# A nanobody against a thioesterase

The starting design is a 124-residue nanobody that sits against the C-terminal helices and tail of a thioesterase.

Target: MPNLLEGYPIVTEIPVAWGEMDALNHVNNVVYFRYFETARLDYFAGIGLMEEMQATQTGPVLSETSSRYRRPVTYPDKLLVGSRISELTGDSFVMEYKIVSQQQGAVTTSGTAKVVMFNFKQQKRASLSPSLVEKMVSMQPELAEFAVTTD

Starting binder: QVQLVESGGGMVQPGGSLRLSCAASGFTFSNHIMAWVRRAPGKGPEWVSTINPDGSRTYYADSVKGRFTISRDNAKNTLYLQMNSLKPEDTALYYCARLDVYISPPLKITFHYWGQGTQVTVSS

Here is the predicted structure of the unmutated complex.
């Protein structure tokens, strides 16, 4: 199978459940956001975000999310959901998702999530910690491009 | 104190090769993400390549992909850049940089520690 998930450092395998299909006999469009969530949590585990949130009371909040559907998904199937960070600022990042259906051997779905860091005790936006950004860049060395500055 | 000393630059003809080295001291090299950044005459800094602490993940700017190879030897505290198939547009001062993340208003991520640079000149 060609590497349809090149550039995605975290890949989450998700079996399609029969009950995820709607009356049109395809996975309902809202279910794909659950697949993105599962993949996002795997990425977060890979960079230790949940541990940092526990320690600092500062964690991720979605401000927007999107999905683009190219091919319907049906049961039975196994999905490979790639997740990556595509944009990074001092207090937010954008995640991109790509879903490959193993049954179809093709990309079926893409999506995004905009994530904002929030301090739950102070009830306001917060910065990404330097250590978390270093783990992100260790996972995705291309994010160092956002660190290069002019004089 | 953190020191990064680049070497291995020089003059080469188009199509030639050079290997840059960066000797690191004053910090635990194996704990840090390292990068090569270059500055061509009259231009701002251009990110070239990044390598994670254990060397297992690397990434390259499109302009050098397939021609340059970043590597590190953590036992020798040394970062390398193997440059093959050099072109005149690769002419620049090449810097070894350590990633250090600073979050300041406006919220920004920057490299803080750079070496003095080693000059690479590609001309016929």
């Amino acid at each position: 199978m060609p590497n349809l998930l090149e550039g995605y450092p975290i890949v989450t395998e998700i079996p399609v459940a029969w009950g995820e299909m709607d009356a049109l006999n395809h996975v309902n469009n809202v279910v794909y956001f659950r697949y993105f969530e599962t993949a996002r949590l795997d990425y977060f585990a890979g960079i230790g975000l949940m541990e940092e949130m526990q320690a600092t009371q500062t964690g991720p909040v979605l401000s927007e999310t999107s999905s683009r559907y190219r091919r319907p998904v049906t049961y039975p199937d196994k999905l490979l959901v790639g997740s990556r960070i595509s944009e990074l600022t001092g207090d937010s990042f954008v995640m991109e998702y790509k879903i490959v259906s193993q049954q179809q051997g093709a990309v079926t779905t893409s999506g995004t999530a905009k994530v904002v860091m929030f301090n739950f005790k102070q009830q306001k936006r917060a910065s990404l910690s330097p250590s978390l950004v270093e783990k992100m860049v260790s996972m995705q060395p291309e994010l160092a491009e956002f660190a290069v500055t002019t004089d | 104190q953190v020191q990064l000393v680049e070497s291995g630059g020089g003059m080469v003809q188009p199509g030639g090769s050079l290997r840059l080295s960066c000797a690191a001291s004053g910090f635990t090299f194996s704990n840090h993400i390292m990068a090569w950044v270059r500055r061509a005459p009259g231009k701002g800094p251009e990110w070239v390549s990044t390598i994670n602490p254990d060397g297992s993940r690397t990434y390259y700017a499109d302009s050098v992909k397939g021609r340059f190879t970043i590597s590190r030897d953590n036992a020798k505290n040394t970062l390398y850049l193997q440059m093959n198939s050099l072109k005149p547009e690769d002419t620049a001062l090449y810097y070894c940089a350590r990633l250090d993340v600073y979050i300041s208003p406006p919220l920004k991520i920057t490299f803080h520690y750079w070496g003095q640079g080693t000059q690479v000149t590609v001309s016929s």

Numbering is sequential along each chain and follows no antibody scheme. The binder's CDR1 and CDR2 loops cover the target's helical stretch from Glu134 to Ala144. CDR3 lays hydrophobic side chains around target Pro130, Val133 and Ala147, while the framework meets the tail. All structures and binding effects described here are predicted by computation, and none is measured. Each mutant is made from, and compared with, the best design so far, called the incumbent.

## CDR3 and CDR1 along the helix

The CDR3 mutation Ile109→Val is disfavored by the calculation. Ile109 rests against target Val133 and Ala147, whereas the mutant has no reliable pose. Valine is one carbon smaller and may leave this nonpolar patch underfilled.

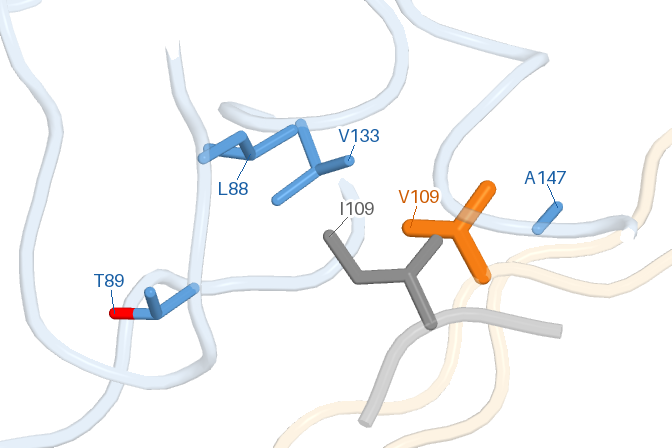
Ile109→Val near target Val133 and Ala147, with the old side chain gray, the new one orange and target residues blue. Dashes in these pictures mark polar contacts in a single prediction; the description keeps to bonds found in a majority of the models.

Val101→Pro with Leu107→Gly is predicted to be harmful. Binder Val101 touches target Pro130, Val133 and Glu134, and binder Leu107 touches target Gly90. The mutant cannot be placed confidently. Proline restricts a backbone and glycine loosens it, so either could disturb CDR3.

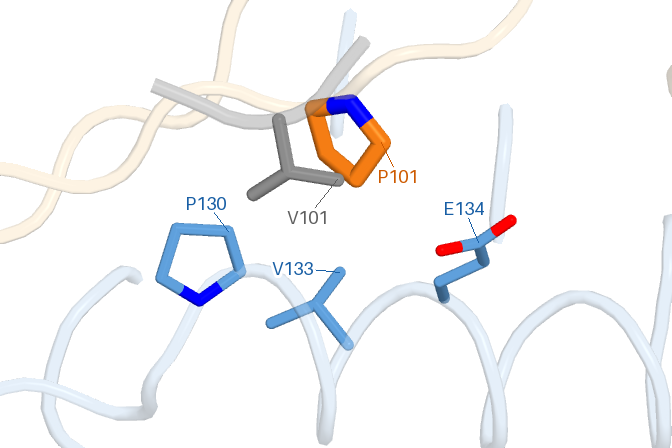
Val101→Pro beside target Pro130, Val133 and Glu134.

Pairing Leu107→Ile with Ile109→Gln is disfavored. The original residues meet target Gly90, Val133 and Ala147, but the new contacts are uncertain. A polar amide may suit this nonpolar surface poorly, although neither mutation is tested alone.

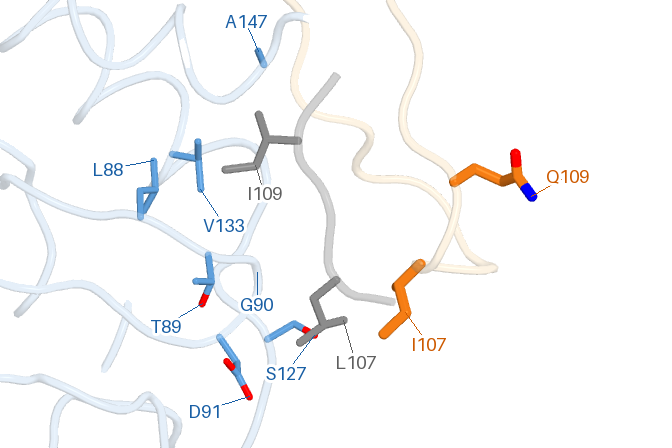
Leu107→Ile and Ile109→Gln, laid onto the incumbent's pose near target Gly90, Val133 and Ala147.

Ile33→Leu with Leu107→Thr comes out about neutral, so the incumbent stays. In CDR1, residue 33 keeps target Ser138 but trades Glu134 and Val137 for Pro141. Binder Thr107 only grazes target Gly90, which binder Ile109 now reaches. Gains and losses across the interface may cancel.

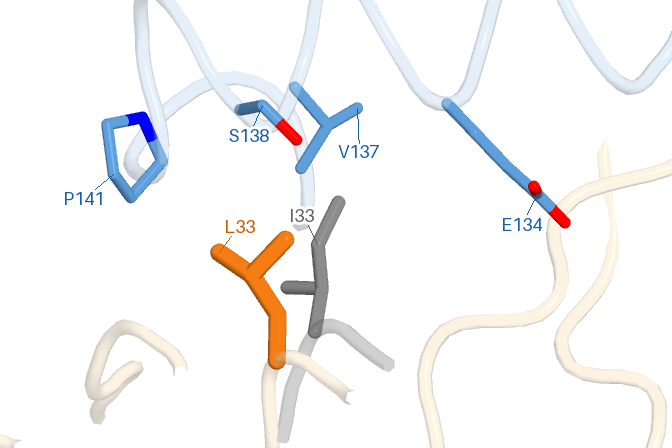
Ile33→Leu among target Glu134, Val137, Ser138 and Pro141.

For Ile33→Tyr, the prediction is harmful. Isoleucine fits against target Glu134, Val137 and Ser138, while tyrosine yields no dependable pose. Its ring may be too bulky this close to the helix.

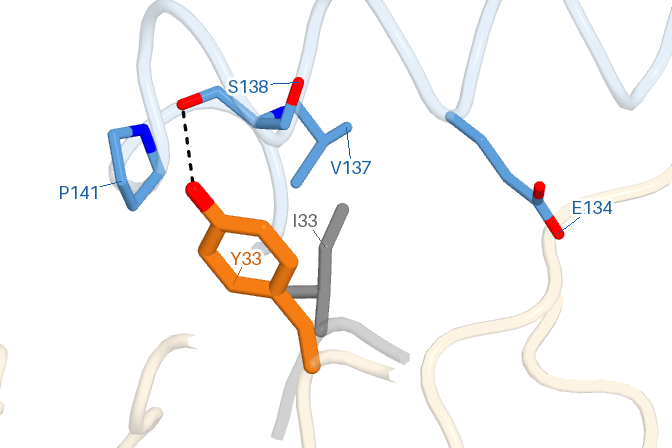
Ile33→Tyr among target Glu134, Val137, Ser138 and Pro141.

Val101→Pro on its own is disfavored. Valine's packing against target Pro130, Val133 and Glu134 gives way to an uncertain placement even with binder Leu107 intact. Proline may impose an unsuitable bend on the loop.

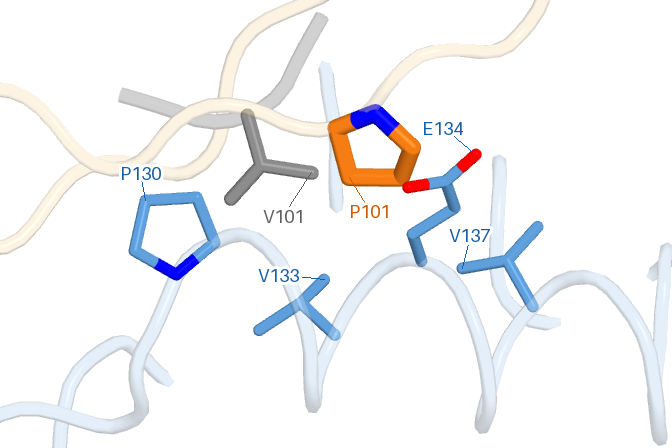
Val101→Pro near target Pro130, Val133, Glu134 and Val137.

## CDR2 and CDR3 from helix to tail

Tyr59→Arg with Thr110→Tyr is favored and becomes the incumbent. In CDR2, Arg59 preserves tyrosine's packing against target Pro141 and Glu142 and adds a salt bridge to Glu142. Binder residue 110, which grazed target Ala147 and Thr149, now grazes only Ala147. Charge pairing is a plausible benefit, but the two mutations cannot be separated.

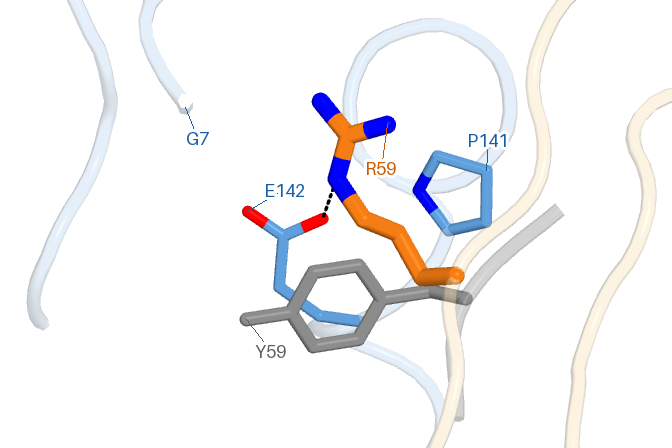
Tyr59→Arg beside target Pro141 and Glu142.

Ile109→Leu is predicted to be helpful and is carried forward. The side chain keeps target Ala147 and exchanges Val133 for Val137, which binder Leu99 now also touches. These isomers differ in where they branch, suggesting that shape matters here as well as hydrophobicity.

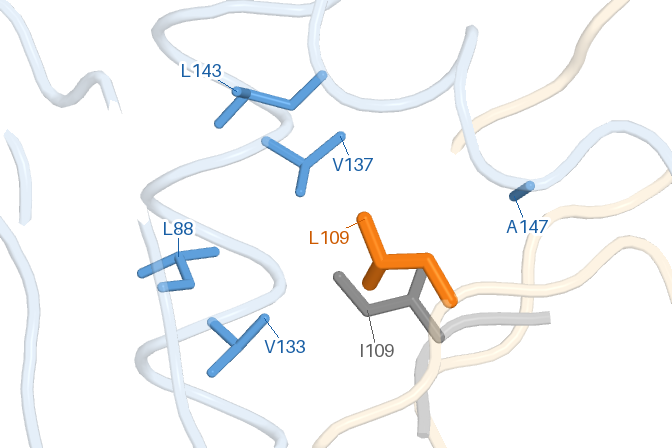
Ile109→Leu near target Val133, Val137 and Ala147.

With Pro106→Ser, the calculation favors the mutant, which takes over as incumbent. Neither residue touches the target consistently. Elsewhere, binder Ile103 gains target Ser129, and binder Leu109 loses target Val137. Removing proline may let CDR3 settle differently, but the contacts do not clearly explain the gain.

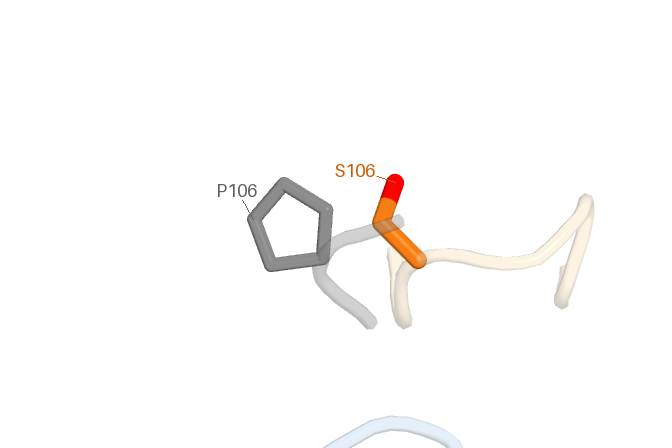
Pro106→Ser, with no target residue close enough to draw.

The combination of Ile33→Thr and Phe111→Gln is strongly disfavored. In the incumbent, Ile33 lies on the target helix, while Phe111 packs against target Ala147 and Thr149 and forms backbone-to-backbone hydrogen bonds with Val148 and Thr150. The mutant has no trustworthy pose. Both mutations make a hydrophobic contact residue polar, and either could be responsible.

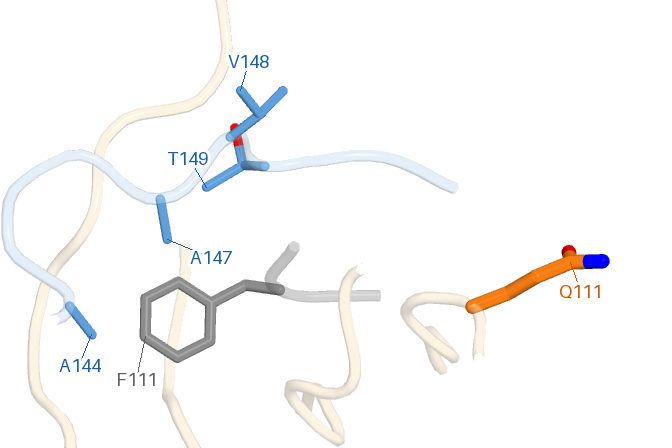
Phe111→Gln, laid onto the incumbent's pose near target Ala144, Ala147, Val148 and Thr149.

Tyr110→Lys with Phe111→Val is predicted to be very harmful. Binder Tyr110 by now rests on target Val148 and Thr150, so two aromatic rings that contact the tail are removed, and no convincing pose emerges. Both mutants lacking Phe111 fare badly, suggesting that its ring supports the backbone pairing, though neither isolates it.

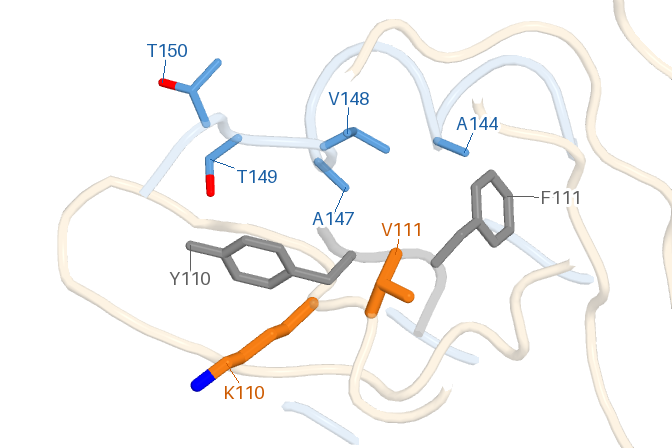
Tyr110→Lys and Phe111→Val along target Ala147, Val148, Thr149 and Thr150.

Arg59→Tyr with Tyr110→Val is favored, and both are kept. Binder Arg59 no longer shows its salt bridge in the incumbent, and the restored tyrosine adds target Glu145 to its contacts with Pro141 and Glu142. Binder Val110 merely brushes the tail where tyrosine packed. Apparently neither a positive charge at 59 nor a ring at 110 is essential.

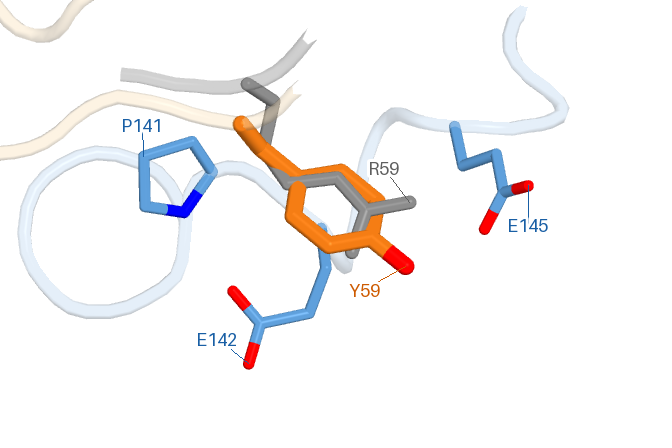
Arg59→Tyr beside target Pro141, Glu142 and Glu145.

Together, His32→Ser and Tyr59→Asn are predicted to help, giving a new incumbent. Binder residue 32 has no stable target contact before or after. Asn59 retains target Pro141 and Glu142 but releases Glu145, and binder Arg57 gains target Pro9. A smaller residue at 59 might give Arg57 room, but the contacts leave the cause open.

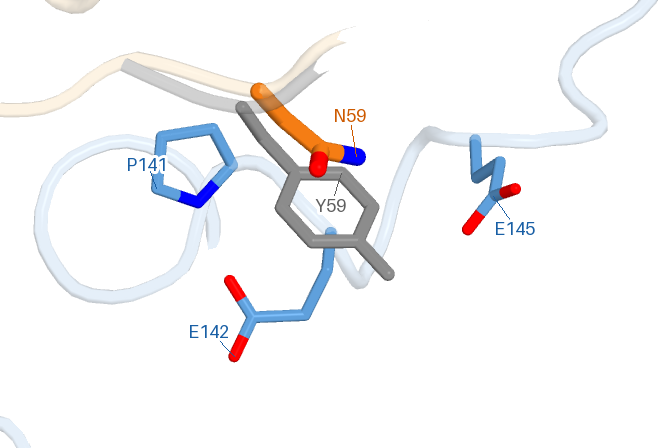
Tyr59→Asn beside target Pro141, Glu142 and Glu145.

## Loop packing and the target strand

Val101→Pro with His112→Asp is heavily disfavored. Binder Pro101 keeps target Pro130 and Glu134 but loses Val133, and Asp112 gives up histidine's contact with target Thr150. Binder Val37 and Pro45 also lose target Thr149. The proline was already disfavored alone, and the aspartate might add repulsion from target Asp151.

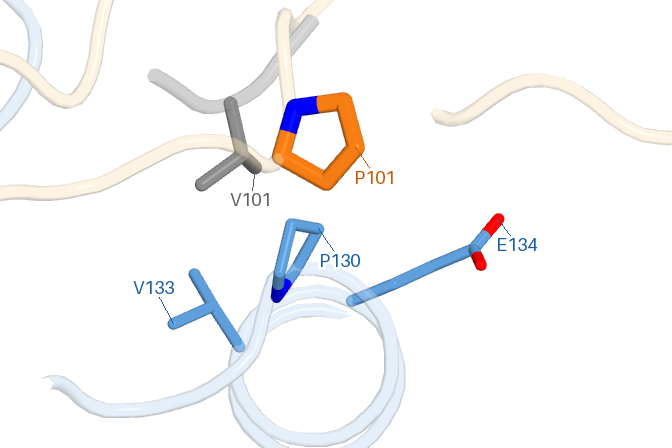
Val101→Pro against target Pro130, Val133 and Glu134.

For Leu107→Gly with Val110→Lys, the calculation prefers the incumbent. Binder Leu107 at this stage packs against target Leu88, Thr89 and Val133. Glycine instead makes a backbone hydrogen bond with target Gly90, Lys110 only skims the tail, and the pose shifts. The new bond may not repay the lost hydrophobic packing, though lysine could also contribute.

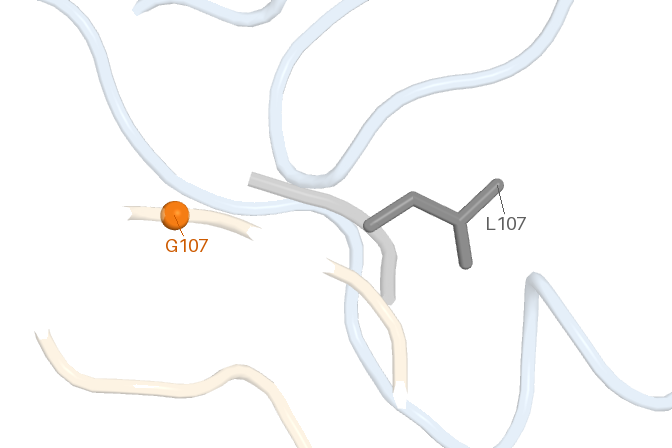
Leu107→Gly, with the old binder laid onto the new pose and no target residue close enough to draw.

Pro53→Gly with Leu99→Ile carries a large predicted penalty. Binder residue 53 loses target Ser138, and residue 99 leaves target Val137 for a glancing contact with Ala144. The backbone hydrogen bond between binder Tyr113 and target Thr150 also disappears. New contacts, including a salt bridge from binder Arg39 to target Asp151, seem unable to offset these losses.

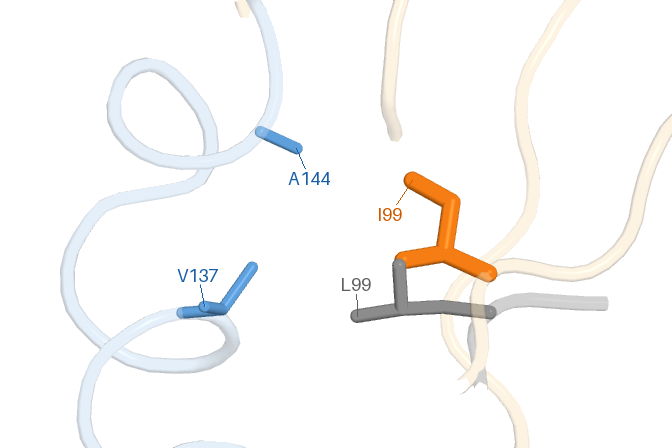
Leu99→Ile near target Val137 and Ala144.

The reversion Leu109→Ile is disfavored. Isoleucine keeps the packing against target Ala144 and Ala147 and the backbone bond to Val148, and even adds Val133. However, binder Pro53, His112 and Tyr113 lose their packing against target Ser138, Thr150 and Thr149, respectively. Branching closer to the backbone may alter how the whole binder sits, outweighing a local gain.

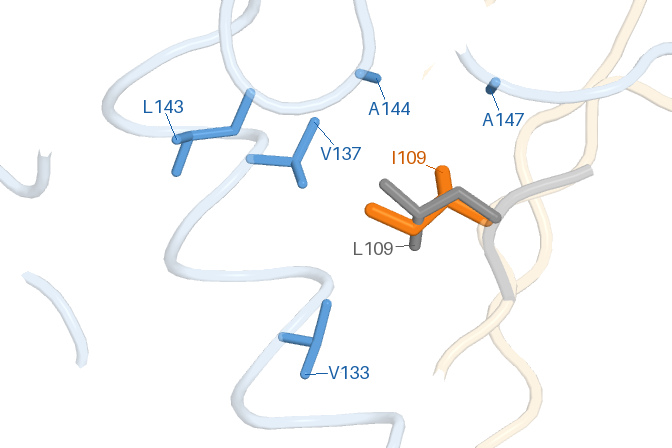
Leu109→Ile among target Val133, Ala144 and Ala147.

## The interface as a whole

The best design comes from the His32→Ser and Tyr59→Asn mutant, and the calculation ranks it far above the start. It differs from the start by His32→Ser, Tyr59→Asn, Pro106→Ser, Ile109→Leu and Thr110→Val, and its interface is predicted with confidence.

Final binder: QVQLVESGGGMVQPGGSLRLSCAASGFTFSNSIMAWVRRAPGKGPEWVSTINPDGSRTNYADSVKGRFTISRDNAKNTLYLQMNSLKPEDTALYYCARLDVYISPSLKLVFHYWGQGTQVTVSS

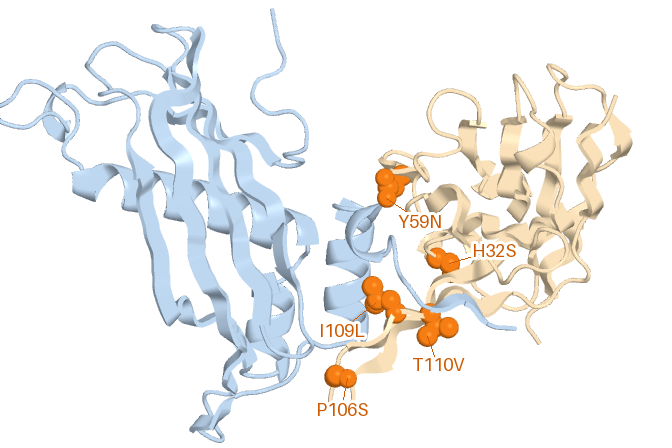
The final complex, with the target pale blue, the binder pale orange and side chains that differ from the start as orange spheres.

Against the target's helical face and the neighboring Leu88, the predictions favor aliphatic binder side chains: Ile33, Leu99, Val101 and Leu107. Along the tail, they favor backbone pairing of binder Leu109, Phe111 and Tyr113 with target Val148 and Thr150, flanked by packing from binder His112 and the framework. In CDR2, Asn52 and Pro53 meet target Ser138, while Arg57 and Asn59 cover target Pro141.

The clearest preferences come from single mutations: leucine over isoleucine and isoleucine over valine at 109, serine over proline at 106, and avoidance of tyrosine at 33 and proline at 101. Paired mutations suggest, less firmly, keeping the ring of Phe111, retaining Leu99 and His112, and avoiding glycine at 53 and 107. Positions 59 and 110 accept more varied chemistry, although lysine at 110 appears only in disfavored mutants.